# Designing a nanobody against holo-[acyl-carrier-protein] synthase

The target is holo-[acyl-carrier-protein] synthase from Clostridia: MIYGIGVDTTSVSRIEKSMKSDSFMRRVFGADELCMFEKKNYSAETVAANFAAKEALSKALGCGIMGFSLCEAQALRGENGVPYYKLSGKLEETIKEKKLRCLLSLTHEGGFATAFAVLEEEEN

The starting nanobody, numbered sequentially along its chain, is: QVQLQESGGGLVQAGGSLRLSCAVSGITVSTYDMYWYRQAPGKQRELVAIIFDDGGTLYADSAKGRFTISRDNTKNTVYLQMDNLKPEDTAVYYCNAKVDDEQYWGQGTQVTVSS

The two are predicted to dock like this:
């Protein structure tokens, strides 16, 4: 059963400006994300997609004032580039307590990145 | 004791501008990340802008190109310059600081944009 959904669209050019700040990069993104960005030459489209993923998740959870640190919701790429969340900290505890599974879809086009987050109730 | 006090809100016509101020005491604004949030009636509070301790900034897409966050370290004050205002910008605007594991909020200032 669907617990919640969230969508966010983030401007690539806005993220490019924010990326000049080391504090932005280290406060918003987790270590695995930073490693992935380095391998992708810090593509602004990838960074924007990952930022949108965090906002989409917060909307799906309904926590209107950041109820978790953004770096706790890492957006990574698996086989064939399929995006997924890797959760940590308080966010991970909350998701486990609510018995939810987090699903992620990403796209970018025309200078924008869009993320869709789906929270699905686990069986049992 | 950390205290945040917003000012500068009001009624403005679409296309107009406002400058919000957040006077901060109890901490130095350049040491911490400072935030602007807003909450429209019936909606959850949403992020508008961040100014990081190193001066870097981040804006929500709804604010891009129209809003500018800044600070004046000599006055210990954070600003939000809002240009080309739209009716959908109508909300209570809140200043926020995250200090260690605690968050501090101002009382909010009402911004109303008429068409």
């Amino acid at each position: 059963m669907i617990y919640g959904i969230g969508v966010d669209t983030t401007s690539v050019s806005r993220i490019e400006k924010s990326m000049k700040s080391d504090s932005f990069m280290r406060r918003v993104f987790g270590a695995d994300e930073l490693c992935m960005f380095e391998k992708k030459n810090y593509s602004a489209e990838t960074v924007a997609a990952n930022f949108a993923a965090k906002e989409a998740l917060s909307k799906a959870l309904g926590c209107g004032i950041m109820g978790f640190s953004l770096c706790e919701a890492q957006a990574l790429r698996g086989e064939n580039g399929v995006p997924y969340y890797k959760l940590s900290g308080k966010l991970e505890e909350t998701i486990k307590e609510k018995k939810l599974r987090c699903l992620l879809s990403l796209t970018h086009e025309g200078g924008f990145a869009t993320a869709f987050a789906v929270l699905e109730e686990e069986e049992n | 004791q950390v205290q945040l006090q917003e000012s500068g809100g009001g009624l403005v016509q679409a296309g107009g501008s406002l400058r919000l101020s957040c006077a901060v005491s109890g901490i130095t604004v350049s040491t911490y990340d400072m935030y602007w949030y807003r909450q429209a009636p019936g909606k959850q509070r949403e992020l508008v802008a961040i100014i990081f301790d190193d001066g870097g900034t981040l804006y929500a897409d709804s604010a891009k190109g129209r809003f500018t966050i800044s600070r004046d370290n000599t006055k210990n004050t954070v600003y939000l310059q809002m240009d080309n205002l739209k009716p959908e910008d109508t909300a209570v605007y809140y200043c926020n600081a995250k200090v260690d594991d605690e968050q501090y909020w101002g009382q909010g200032t009402q911004v109303t944009v008429s068409s």

All structures and outcomes here are computed, with binding judged from predicted complexes rather than measured.

## Step 1

Problem: How does the nanobody fare with D to E at position 53 and L to M at position 58, both in CDR2, plus K to D at position 98 in CDR3?

Solution: It ranks better and becomes the baseline. The binder's K98 only grazed target M66, whereas D98 lies against target S69 and hydrogen-bonds to it. M58 keeps the leucine's contacts with target F24 and F51. E53 gives up a hydrogen bond to target S23 and a salt bridge with target R27.

The pose also shifts. Binder Q44 now hydrogen-bonds to the backbone of target I5, binder L47 meets target E55, and binder D101 bonds to S69, while binder D54 loses its bonds to target S21 and the S23 backbone. With so much moving, no single substitution can take the credit.

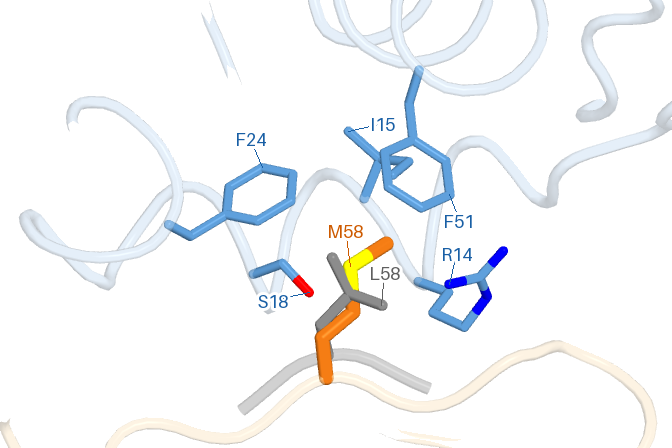
L to M at position 58 near target R14, I15, S18, F24 and F51, with the old side chain gray, the new one orange and target residues blue. Each close-up shows one of several predicted models, with close polar atoms joined by dashes; the text counts only contacts that most of the models share.

## Step 2

Problem: What follows from D to S at position 54 and Y to D at position 59 in CDR2, together with D to S at position 98?

Solution: The design ranks far worse, and the baseline stays. Binder D54 hydrogen-bonded to target S23, the backbone of binder Y59 to target R14, and binder D98 to target S69. The variant has no reliably predicted pose, so its contacts cannot be read, and this step cannot apportion the blame.

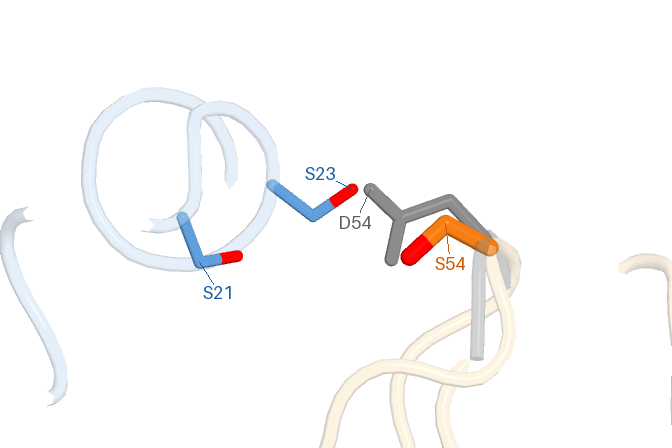
D to S at position 54, laid onto the earlier design's pose, with target S21 and S23.

## Step 3

Problem: What does M to F at position 58 do on its own?

Solution: This substitution ranks better and is carried forward. The methionine touched target F24 and F51. The phenylalanine keeps both and also reaches target I15 and S18. These helical residues form a largely hydrophobic patch, which a broad aromatic ring probably covers more fully than a slender, flexible chain.

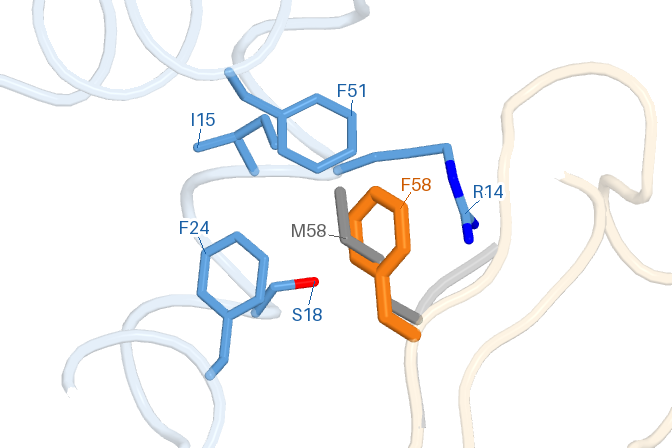
M to F at position 58, with target R14, I15, S18, F24 and F51.

## Step 4

Problem: Where does the design stand after D to H at position 33 in CDR1, F to M at position 58, and D to S at position 101 in CDR3?

Solution: It ranks worse, so the baseline is kept. Binder H33 still rests against target R27 but lacks the aspartate's salt bridge, although binder E53 now forms one with that arginine. M58 loses target I15 and S18. Binder S101 trades a hydrogen bond to target S69 for one to target E72 and removes a negative charge near that glutamate. Undoing step 3 plausibly contributes to the decline, but the effects are entangled.

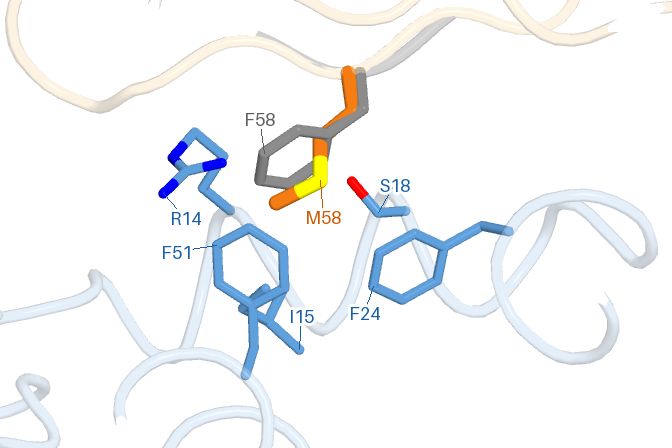
F to M at position 58, with target R14, I15, S18, F24 and F51.

## Step 5

Problem: What happens when D to S at position 54 is the only substitution?

Solution: The result ranks far worse and is dropped. Binder D54 hydrogen-bonded to target S23, and with serine there the complex cannot be modelled with confidence. Serine can form hydrogen bonds too, so the aspartate's charge or longer reach probably matters. This substitution alone may have been enough to cause the decline in step 2.

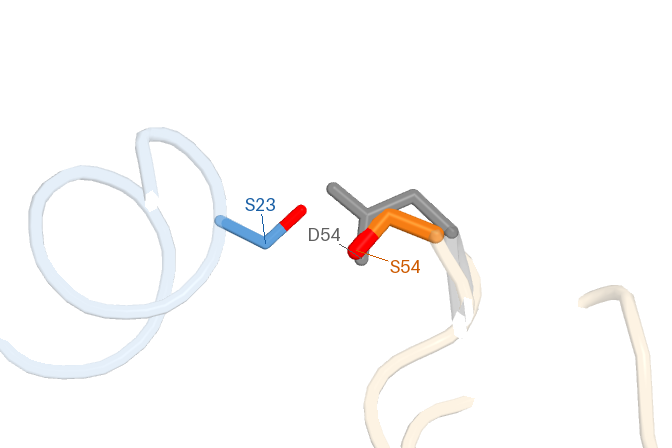
D to S at position 54, laid onto the earlier design's pose, with target S23.

## Step 6

Problem: How does Q to D at position 103, in CDR3, compare with the baseline?

Solution: It ranks far worse, and the glutamine stays. Binder Q103 lay along target loop residues G67 and F68 and hydrogen-bonded to S69. The variant's placement is too uncertain to interpret. Aspartate is shorter, charged and unable to donate a side-chain hydrogen bond, any of which could suit this loop poorly.

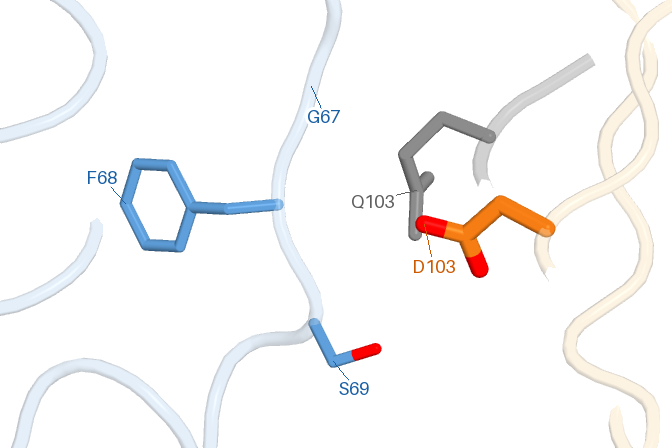
Q to D at position 103, with target G67, F68 and S69.

## Step 7

Problem: What is the effect of D to V at position 98?

Solution: Valine ranks far worse, leaving the baseline unchanged. The aspartate sat against target S69 and hydrogen-bonded to it, while the nonpolar valine only brushes it. Binder D101 loses its own bond to S69 as well. This suggests that D98 helps hold CDR3 against the target loop.

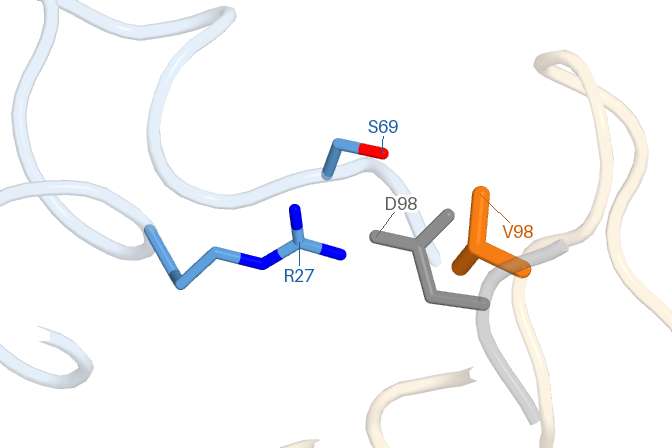
D to V at position 98, with target R27 and S69.

## Step 8

Problem: What comes of D to G at position 101?

Solution: Glycine ranks better and joins the baseline. Binder D101 hydrogen-bonded to target S69, but it also placed a negative charge close to target E72. G101 has only faint contact with target S69, E72 and K90. Relief from the repulsion probably outweighs the lost bond, and glycine's flexibility may help too. Serine removed the same charge in step 4, where the accompanying substitutions could have masked a benefit.

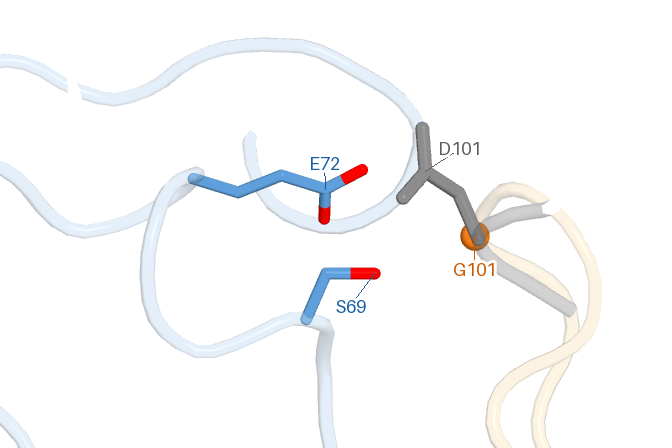
D to G at position 101, with target S69 and E72.

## Step 9

Problem: How does the design respond to I to M at position 50, in CDR2?

Solution: It ranks worse, and isoleucine is retained. Binder I50 scarcely met target L70, whereas the methionine rests against target F51. Elsewhere, binder D54 loses a salt bridge that it makes with target R26 in the baseline, and binder K64 comes close to the similarly charged target R14. These less favorable electrostatics may outweigh the added hydrophobic contact.

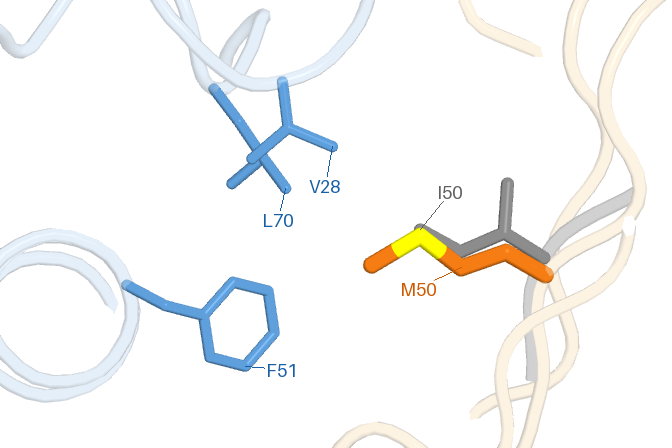
I to M at position 50, with target V28, F51 and L70.

## Step 10

Problem: What results from combining D to K at position 33, I to R at position 50, and G to I at position 101?

Solution: The combination ranks far worse and is discarded. In the baseline, binder D33 forms a salt bridge with target R27, while binder I50 and G101 sit at the fringe of contact. No dependable pose emerges for the variant. Lysine could repel R27, arginine brings charge near the hydrophobic target L70, and isoleucine adds bulk where glycine had none, but none of these possibilities is tested separately.

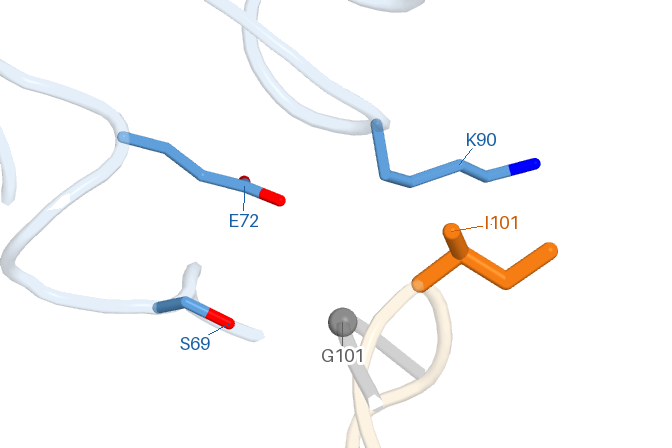
G to I at position 101, laid onto the earlier design's pose, with target S69, E72 and K90.

## Step 11

Problem: Where does Q to F at position 103 leave the design?

Solution: It ranks far worse, so Q103 remains. The ring keeps the glutamine's contacts with target G67 and F68 and adds S69, so the contacts do not explain the drop. Taken with step 6, the result suggests a preference for a neutral, polar side chain of glutamine's length.

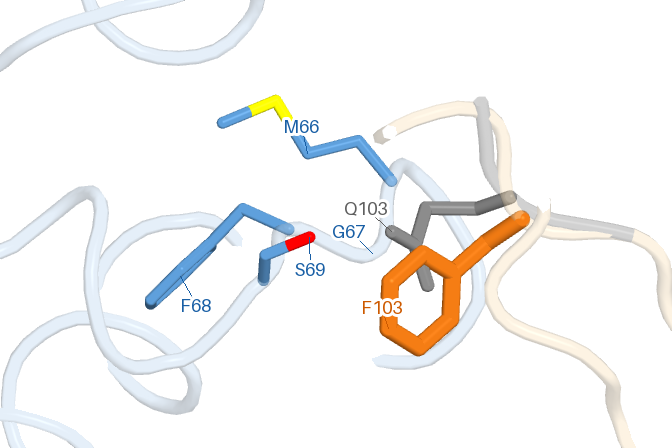
Q to F at position 103, with target M66, G67, F68 and S69.

## Step 12

Problem: What does G to N at position 56, in CDR2, bring?

Solution: The design ranks about the same, and the baseline keeps its glycine. Binder G56 skimmed target S23, and asparagine skims both S21 and S23 without engaging either firmly. The salt bridge between binder D54 and target R26 disappears, so losing it need not be costly and may not account for step 9.

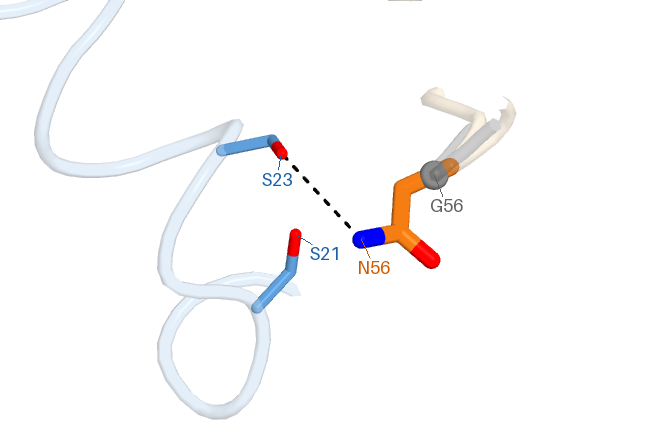
G to N at position 56, with target S21 and S23.

## Step 13

Problem: How does F to Y at position 52, in CDR2, turn out?

Solution: Tyrosine ranks far worse and is not kept. Binder F52 nestles among target S23, F24, R27 and V28. The tyrosine keeps the others but loses V28, and binder D54 again parts from target R26. The added hydroxyl probably fits poorly in this snug, partly hydrophobic site and displaces the ring.

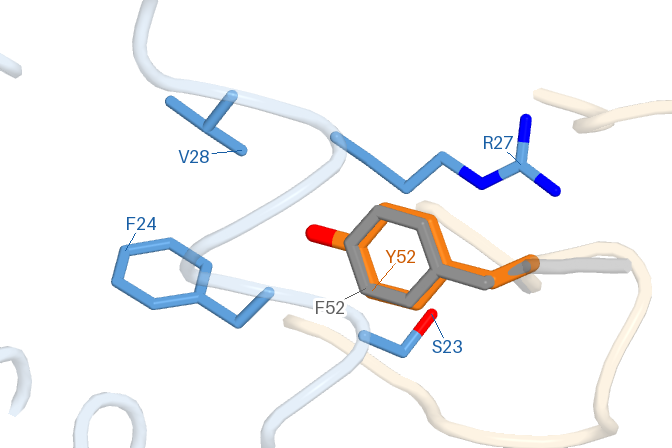
F to Y at position 52, with target S23, F24, R27 and V28.

## Step 14

Problem: What happens with G to W at position 56?

Solution: The variant ranks worse, and the baseline holds. Where glycine skimmed target S23, tryptophan leans on target S21. Binder K64 ends up near the positive target K17, and the bridge from binder D54 to target R26 is lost. Since asparagine was tolerated, the likelier problem is a bulky ring nudging the binder into a less favorable position.

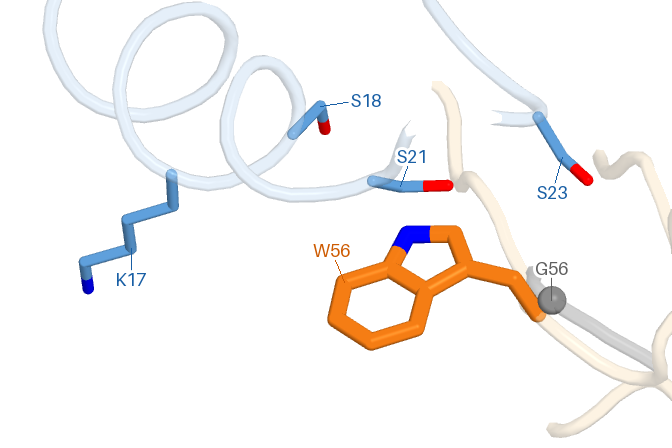
G to W at position 56, with target K17, S18, S21 and S23.

## Step 15

Problem: How does F to V at position 58 compare?

Solution: Valine ranks worse, so phenylalanine stays. The smaller side chain retains target F24 but no longer reaches I15, S18 or F51. As with methionine, hydrophobicity alone seems insufficient, and the patch appears to favor a side chain broad enough to span it.

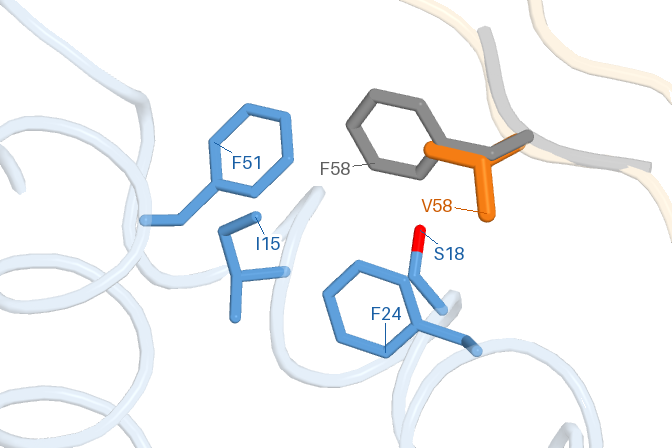
F to V at position 58, with target I15, S18, F24 and F51.

## Step 16

Problem: What follows from D to N at position 98?

Solution: It ranks far worse, and the aspartate is kept. Asparagine still hydrogen-bonds to target S69, though it no longer sits as closely against it. That modest change hardly explains so large a drop. Because valine also fared poorly, the negative charge itself may matter.

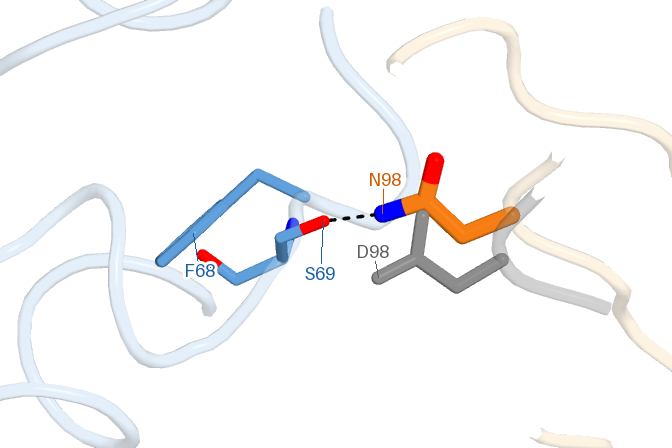
D to N at position 98, with target F68 and S69.

## What the target wants from a binder

The best design is the baseline from step 8, which ranks far better than the start and has a confidently predicted interface. It carries D to E at position 53, L to F at position 58, K to D at position 98, and D to G at position 101.

Its sequence is: QVQLQESGGGLVQAGGSLRLSCAVSGITVSTYDMYWYRQAPGKQRELVAIIFEDGGTFYADSAKGRFTISRDNTKNTVYLQMDNLKPEDTAVYYCNADVDGEQYWGQGTQVTVSS

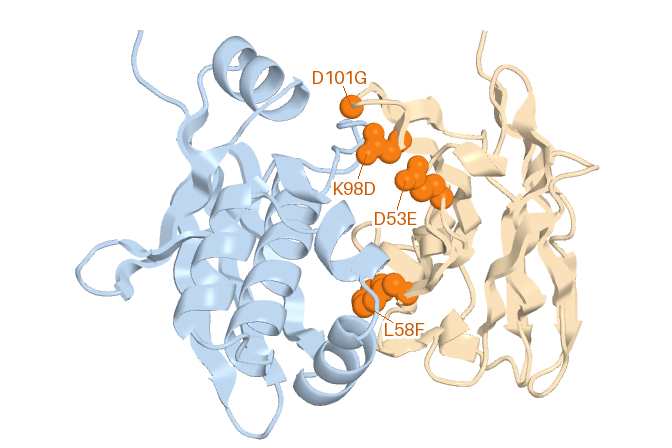
The whole final complex, with the target pale blue, the binder pale orange and the side chains that differ from the start as orange spheres.

Against the target's helices, the predictions favor phenylalanine at binder positions 52 and 58, one reaching target F24 and V28 and the other spanning I15, S18, F24 and F51. Beside them, they favor binder D54, which pairs with target S23 and R26. Binder D33 bridges to target R27, though it is never varied alone.

Along the target loop, they favor aspartate at binder position 98 against S69, glutamine at 103 against G67 and F68, and glycine over aspartate at 101, near E72. The binder's framework adds support that no step tests directly, including D61 with target R14, Q44 with I5 and K59, L47 with E55, and W105 with M66.

The predictions disfavor methionine at binder position 50, a hydroxyl on the ring at 52, great bulk at 56, smaller side chains at 58, and the neutral replacements tried at 54 and 98. At 103, they disfavor both aspartate and phenylalanine. Added contact alone is no guarantee of better predicted binding, and matching each site's shape and charge appears to count for more.